Client: What is the starting design, and how does it sit?

Consultant: It is an antibody Fv against ribosomal protein L19 from Spiralia.

Target: MSTLRLQKRLASKVLKCGKNKIWLDPNETNEIANANSRQNIRKLVKDGLIIRKPVKVPSRARVRKNAEARRKGRHMGHGKRKGS

Starting design: VH: DVQLQESGPSLVKPSQTLSLTCSVTGDSISIRKWSWIRKFPGNRLEYMGYVKDNGSTYYNPSLKSRISITRDTSKNQYYLDLNSVTTEDTATYYCANRTGIYWGQGTLVTVSA VL: DIVLTQSPATLSVTPGNSVSLSCRASQSVDFLLHWYQQKSHESPRLLIKYLYQHYSGIPSRFSGSGSGTDFTLSINSVETEDFGMYFCQQAGTSPATFGGGTKLEIK

Co-folded model of the target and the binder:
Amino acid sequence: MSTLRLQKRLASKVLKCGKNKIWLDPNETNEIANANSRQNIRKLVKDGLIIRKPVKVPSRARVRKNAEARRKGRHMGHGKRKGS
Amino acid sequence: DVQLQESGPSLVKPSQTLSLTCSVTGDSISIRKWSWIRKFPGNRLEYMGYVKDNGSTYYNPSLKSRISITRDTSKNQYYLDLNSVTTEDTATYYCANRTGIYWGQGTLVTVSA
Amino acid sequence: DIVLTQSPATLSVTPGNSVSLSCRASQSVDFLLHWYQQKSHESPRLLIKYLYQHYSGIPSRFSGSGSGTDFTLSINSVETEDFGMYFCQQAGTSPATFGGGTKLEIK
């Protein structure tokens, strides 16, 4: 709730993703707040305190799907892939 | 490449302090965060705590101030002290980095009269 | 503390078949859920971090999925080297906690 806006902006530049994809460890806000350079941010990324959130896994299916693997195969033929 | 190695006694008597050393090669301990984790008989794992790069620590509340994690940056080692042990502290003790990528081989410590 | 409940406790499988291992959290851990493998007499090995990101060198037959409180590790076409213990771990709330493990054994 405090303002880690600088840190999120720096992390967005370091991790090359939008600010909404940046996770800051809520249990380490004091340490994160002390980071005020891209080098400091890179260290926090390496320590796991700042993370680029994983790609959102679509659970749709709605379309599909199925969203649940209710079908047999606990392994799905095309999981979360979208063209890659 | 980063390697971690636990060392210390394999047998400790109840009420004594369990003291272990983790020796780290391939990285400086002063720039990372380092953990102790133990595995009880029956395969239950417990995260005990870690020491930060600035020397401050986090301890699992379940250990209730019995635990101390310290380091010696000149030896590139960090340490576990667990006070007032009982037979329930018998476990394999691992050192590891905070993100769980590098682990030591583990050392079994038995607490027995 | 967040409790992670892994099921089943033991899973017997014939090599070549696929399996899914379950991990359920007592409250949301967001995407901060990791999976470790531990074979007899070895240290834990990180397989999957942050729900479904493979750690370097992990075979593609391992995959993670799930969100919030319900998580799954899937192993497609189990190989004999895959037998051992599997643990989930959450890092979303301190203290970090582990599940009780699932033993994967040959049927």

Numbering runs sequentially along each chain. All structures and outcomes here are computed, not measured. The heavy chain meets the target's acidic D25, E28, E31 and D47, along with K43 and K46. Light-chain aromatics and a leucine cover target W23, I51, K53, P54 and V57. Each candidate is compared with the reference, the best design so far.

Client: What about heavy D53→H/heavy T99→N/light G92→S? D53 forms a salt bridge with target K43, though near acidic E31 and D47. T99 grazes target K46, D47 and G48, and G92 grazes N27.

Consultant: The predicted effect is negative, and no reliable pose emerges. Losing the salt bridge may matter, but the three substitutions cannot be separated.

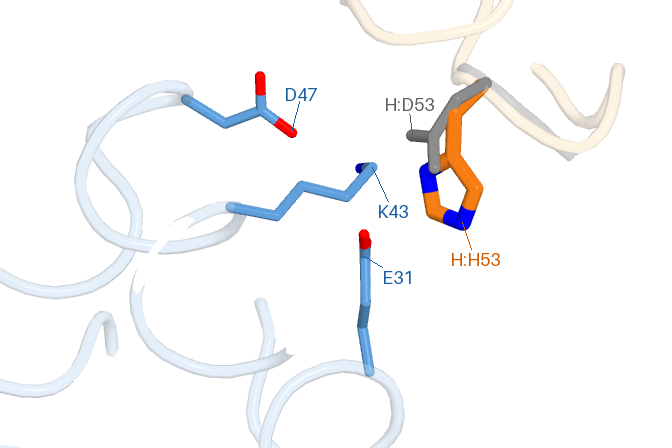
Heavy D53→H overlaid on the reference pose near target E31, K43 and D47, with the old side chain gray, the new one orange and target residues blue. Throughout, dashed lines are the polar contacts of just the one model drawn; the text counts only contacts that most of the models share.

Client: And heavy R98→Y? This CDR-H3 arginine pairs with target D25 and hydrogen-bonds to the D47 backbone.

Consultant: It is less likely to bind, by the model, and its placement is uncertain. Tyrosine presumably cannot replace the charge pairing with D25.

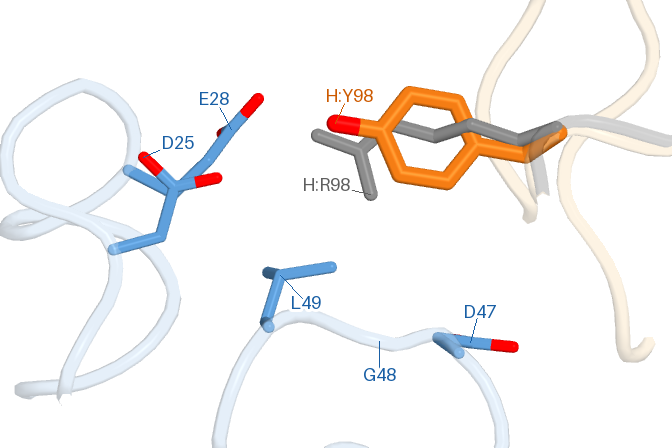
Heavy R98→Y overlaid on the reference pose near target D25, D47 and L49.

Client: What of light D30→N/L32→A/Q53→R? L32 rests against target W23, D30 brushes it, and Q53 brushes target R52 and P54.

Consultant: That is a large predicted loss, with no dependable pose. Alanine would cover less of the tryptophan, and arginine would bring positive charge near target R52. Either could contribute.

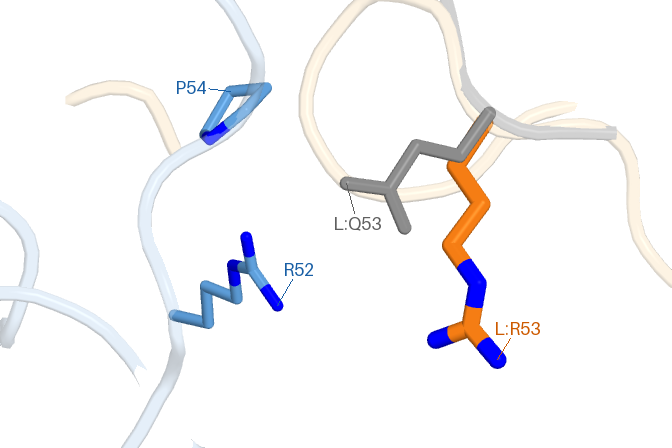
Light Q53→R overlaid on the reference pose beside target R52 and P54.

Client: How does heavy K52→N/light S94→N fare? K52 bridges target E28 and E31, while S94 just reaches N27.

Consultant: It is predicted to bind more weakly, and the model cannot place it confidently. Removing a positive charge between two glutamates is the likelier cause, though it is not isolated.

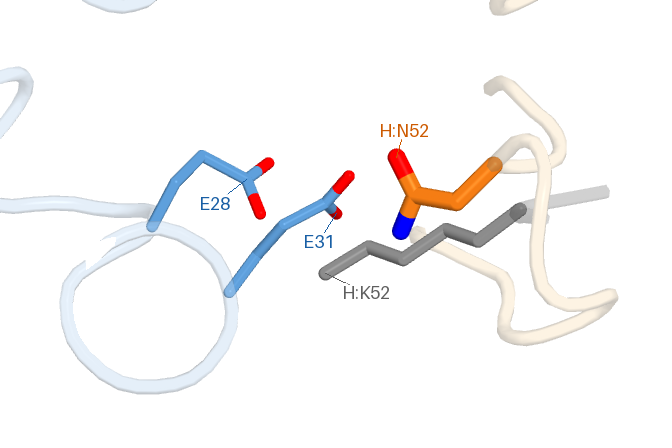
Heavy K52→N with target E28 and E31.

Client: Consider heavy R32→I/heavy D53→I/light Y50→K. R32 lies against target K46 despite their like charges, D53 pairs with K43, and Y50 contacts I51.

Consultant: This is predicted to be very harmful, and the pose is unresolved. Any relief of repulsion may be outweighed by losing a salt bridge and putting lysine against a hydrophobic residue.

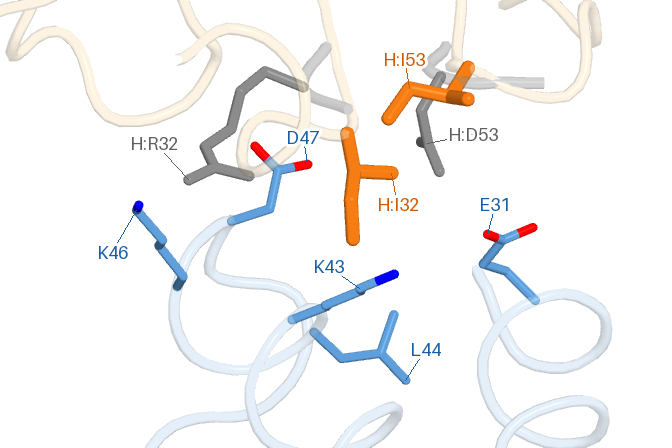
Heavy R32→I/D53→I with target K43, K46 and D47.

Client: What about heavy R98→L, at the arginine holding target D25 and the D47 backbone?

Consultant: The model predicts a loss and finds no trustworthy pose. Leucine offers neither charge nor side-chain hydrogen bonds, which fits a need for arginine's polar tip.

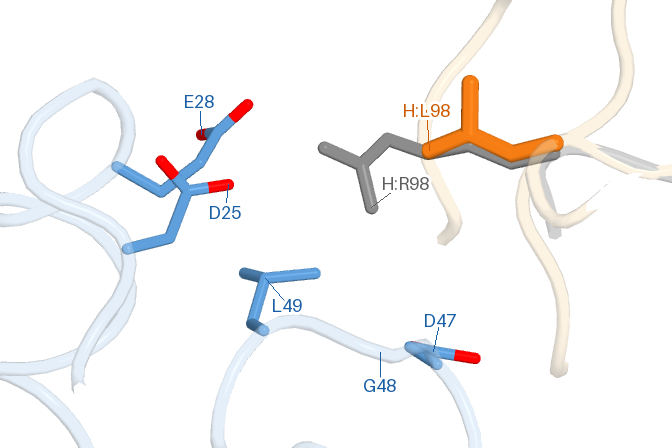
Heavy R98→L overlaid on the reference pose near target D25, D47 and L49.

Client: And light F31→L? This CDR-L1 ring lies against target W23, I51, K53 and P54.

Consultant: It is much less likely to bind, by the model, with no settled pose. Hydrophobicity alone seems insufficient; the broad, flat ring probably fills this patch as leucine cannot.

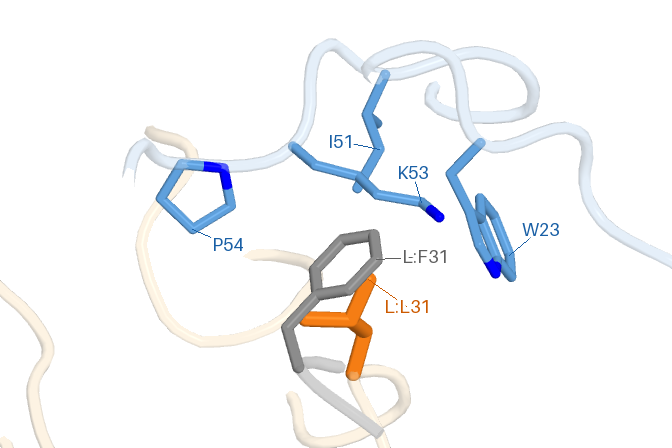
Light F31→L amid target W23, I51, K53 and P54.

Client: What does heavy K33→R do? This CDR-H1 lysine bridges target E31 and D47, touches L49 and sits near positive K43.

Consultant: It is predicted to be harmful. Arginine keeps both bridges and adds a backbone hydrogen bond to D47, but the pose moves. Heavy R32 leaves target K46, heavy K52 loses its bridge to E31, and heavy D53 loses its bridge to K43. The larger charged group apparently fits at its neighbours' expense.

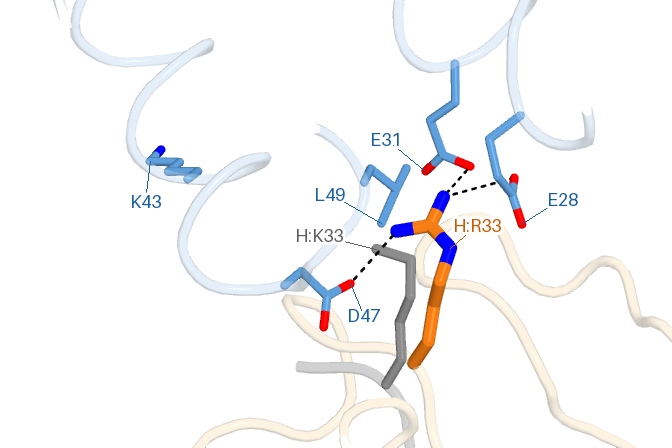
Heavy K33→R with target E31, K43, D47 and L49.

Client: How about heavy N54→S/light G92→F/light T93→S? N54 has no stable target contact, and the other two skim target N27.

Consultant: This is a predicted gain, and it becomes the reference. F92 still only skims N27, and neither serine makes a lasting contact, so the contacts do not explain it.

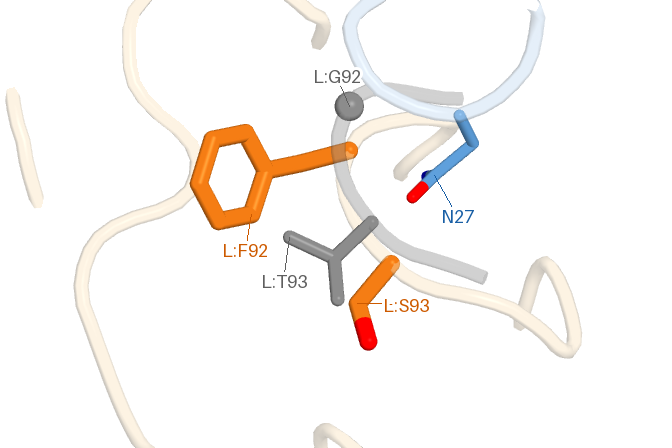
Light G92→F/T93→S beside target N27.

Client: From there, heavy T99→N/light L51→A/light Y52→N? T99 now rests on target D47, Y52 lies against P54 and K56, and L51 makes no consistent contact.

Consultant: The predicted effect is strongly negative. N99 hydrogen-bonds to the backbone of target K46 and D47, but light A51 and N52 have no stable contacts, and heavy R32 comes off K46. The new hydrogen bonds may not repay the lost packing, though no single substitution can be blamed.

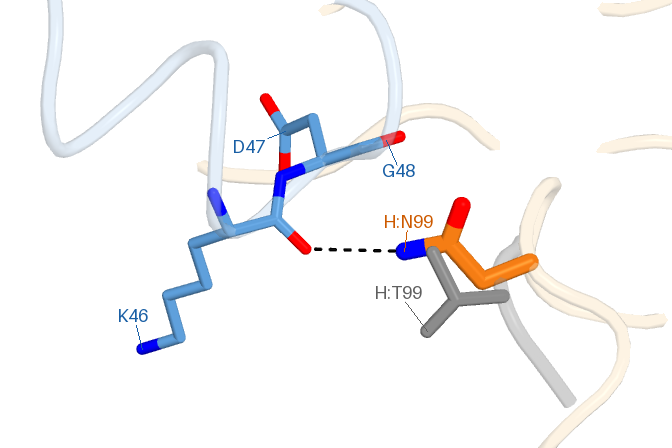
Heavy T99→N with target K46, D47 and G48.

Client: And heavy K33→F/light Y52→N? K33 bridges target E31 and D47, touches L49 and is near K43; Y52 covers P54 and K56.

Consultant: The pair is predicted to bind more tightly and is carried forward. F33 lies against D47 and L49, with a backbone hydrogen bond to D47, while light N52 only brushes target P54, V55 and V57. Heavy Y50 gains packing against target E28, and heavy K52 against E28 and E31. Snugger packing and less repulsion from K43 may outweigh the lost bridges, but neither substitution is tested alone.

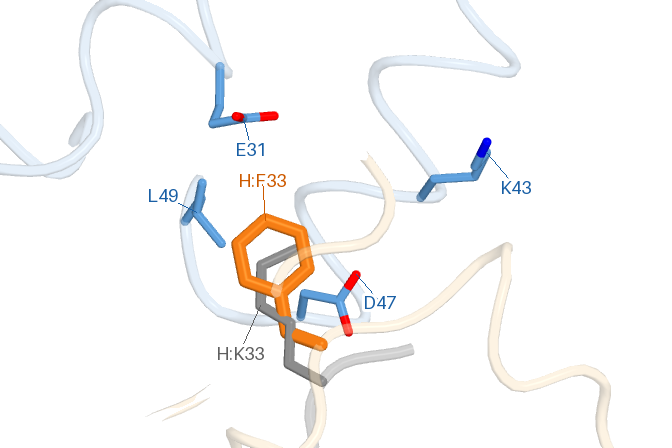
Heavy K33→F with target E31, K43, D47 and L49.

Client: What about heavy R32→K/F33→D/Y50→F? R32 touches target K46, F33 contacts D47 and L49, and Y50 hydrogen-bonds to E28.

Consultant: It is predicted to bind far more weakly, without a credible pose. Aspartate would face acidic target E31 and D47, and phenylalanine lacks the hydroxyl that reaches E28. Both are plausible costs.

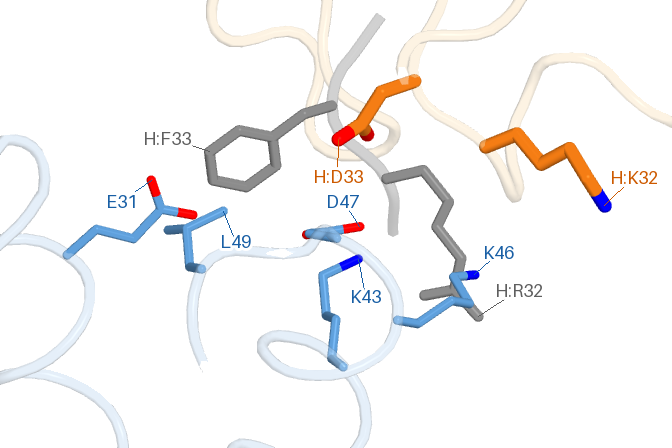
Heavy R32→K/F33→D near target E31, K46, D47 and L49.

Client: And light L32→Q/L51→V? L32 sits against target W23, and L51 now grazes P54.

Consultant: The predicted effect is negative. Q32 still meets W23, while V51 has no regular contact. A polar amide may suit the tryptophan less well, though the valine could also matter.

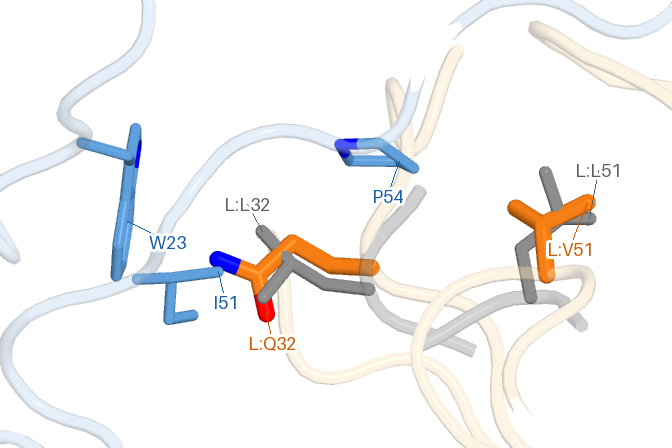
Light L32→Q/L51→V near target W23, I51 and P54.

Client: What of heavy K52→R? This CDR-H2 lysine now lies along target E28 and E31, with a salt bridge to E28.

Consultant: It is predicted to be helpful and becomes the reference. Arginine keeps those contacts, although hydrogen bonds from heavy S54 to target E31 and light S94 to target N27 disappear. Its broader charged group may suit the glutamates, but the contacts show no clear reason.

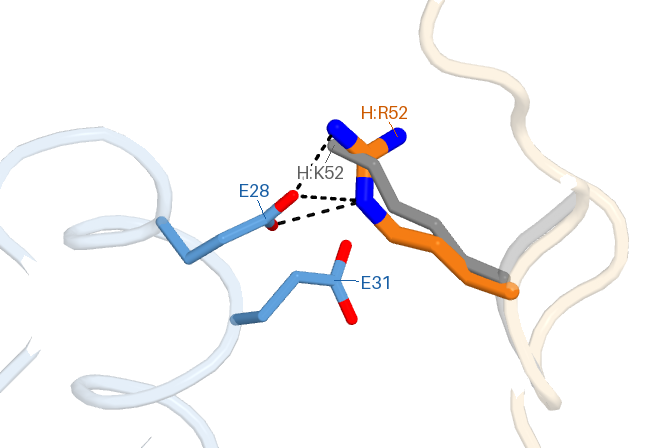
Heavy K52→R with target E28 and E31.

Client: And heavy R98→Y on this reference? The arginine pairs with target D25, bonds to the D47 backbone and touches L49.

Consultant: The predicted loss is large. Tyrosine hydrogen-bonds to D25 and keeps L49, and heavy R32 gains contact with target D47. However, the salt bridge and backbone bond are gone, and a neutral hydroxyl seems a poor replacement.

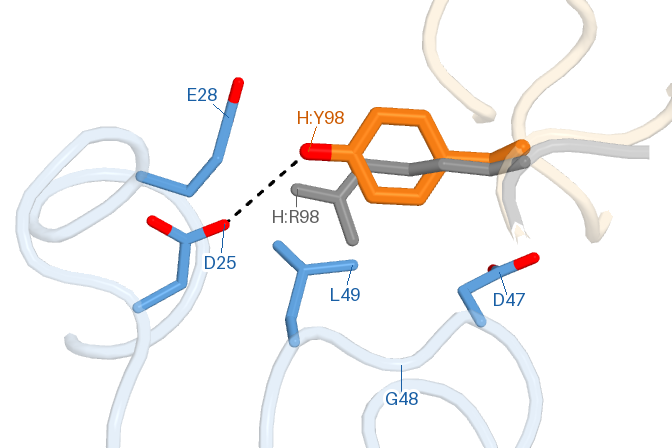
Heavy R98→Y with target D25, D47 and L49.

Client: Which design is best overall?

Consultant: The one carrying heavy K33→F/K52→R/N54→S and light Y52→N/G92→F/T93→S. By the model, it is far more likely to bind than the start, and its interface is confidently predicted.

Final design: VH: DVQLQESGPSLVKPSQTLSLTCSVTGDSISIRFWSWIRKFPGNRLEYMGYVRDSGSTYYNPSLKSRISITRDTSKNQYYLDLNSVTTEDTATYYCANRTGIYWGQGTLVTVSA VL: DIVLTQSPATLSVTPGNSVSLSCRASQSVDFLLHWYQQKSHESPRLLIKYLNQHYSGIPSRFSGSGSGTDFTLSINSVETEDFGMYFCQQAFSSPATFGGGTKLEIK

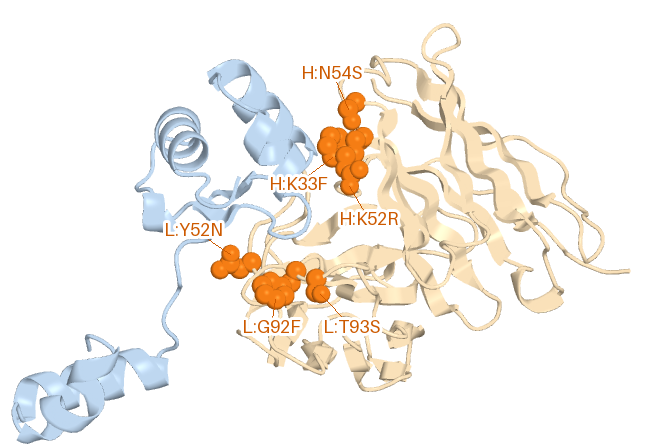
The final complex, with the target pale blue, the binder pale orange and side chains that differ from the start as orange spheres.

Client: What does this target want from a binder?

Consultant: The predictions favor arginine at heavy 98 for target D25 and the D47 backbone, arginine at heavy 52 for E28 and E31, and an aromatic ring at light 31 for the W23 and I51 patch. Single substitutions support all three.

Evidence from combined substitutions is less direct. It favors phenylalanine at heavy 33 against target D47 and L49, heavy Y50 bonding to E28, heavy D53 pairing with K43, and light L32 and Y50 covering W23 and I51.

The predictions argue against neutral residues at heavy 98, leucine at light 31 and arginine at heavy 33. More tentatively, they disfavor removing the charge at heavy 52 or 53, putting an acid at heavy 33, or making light 32 small or polar.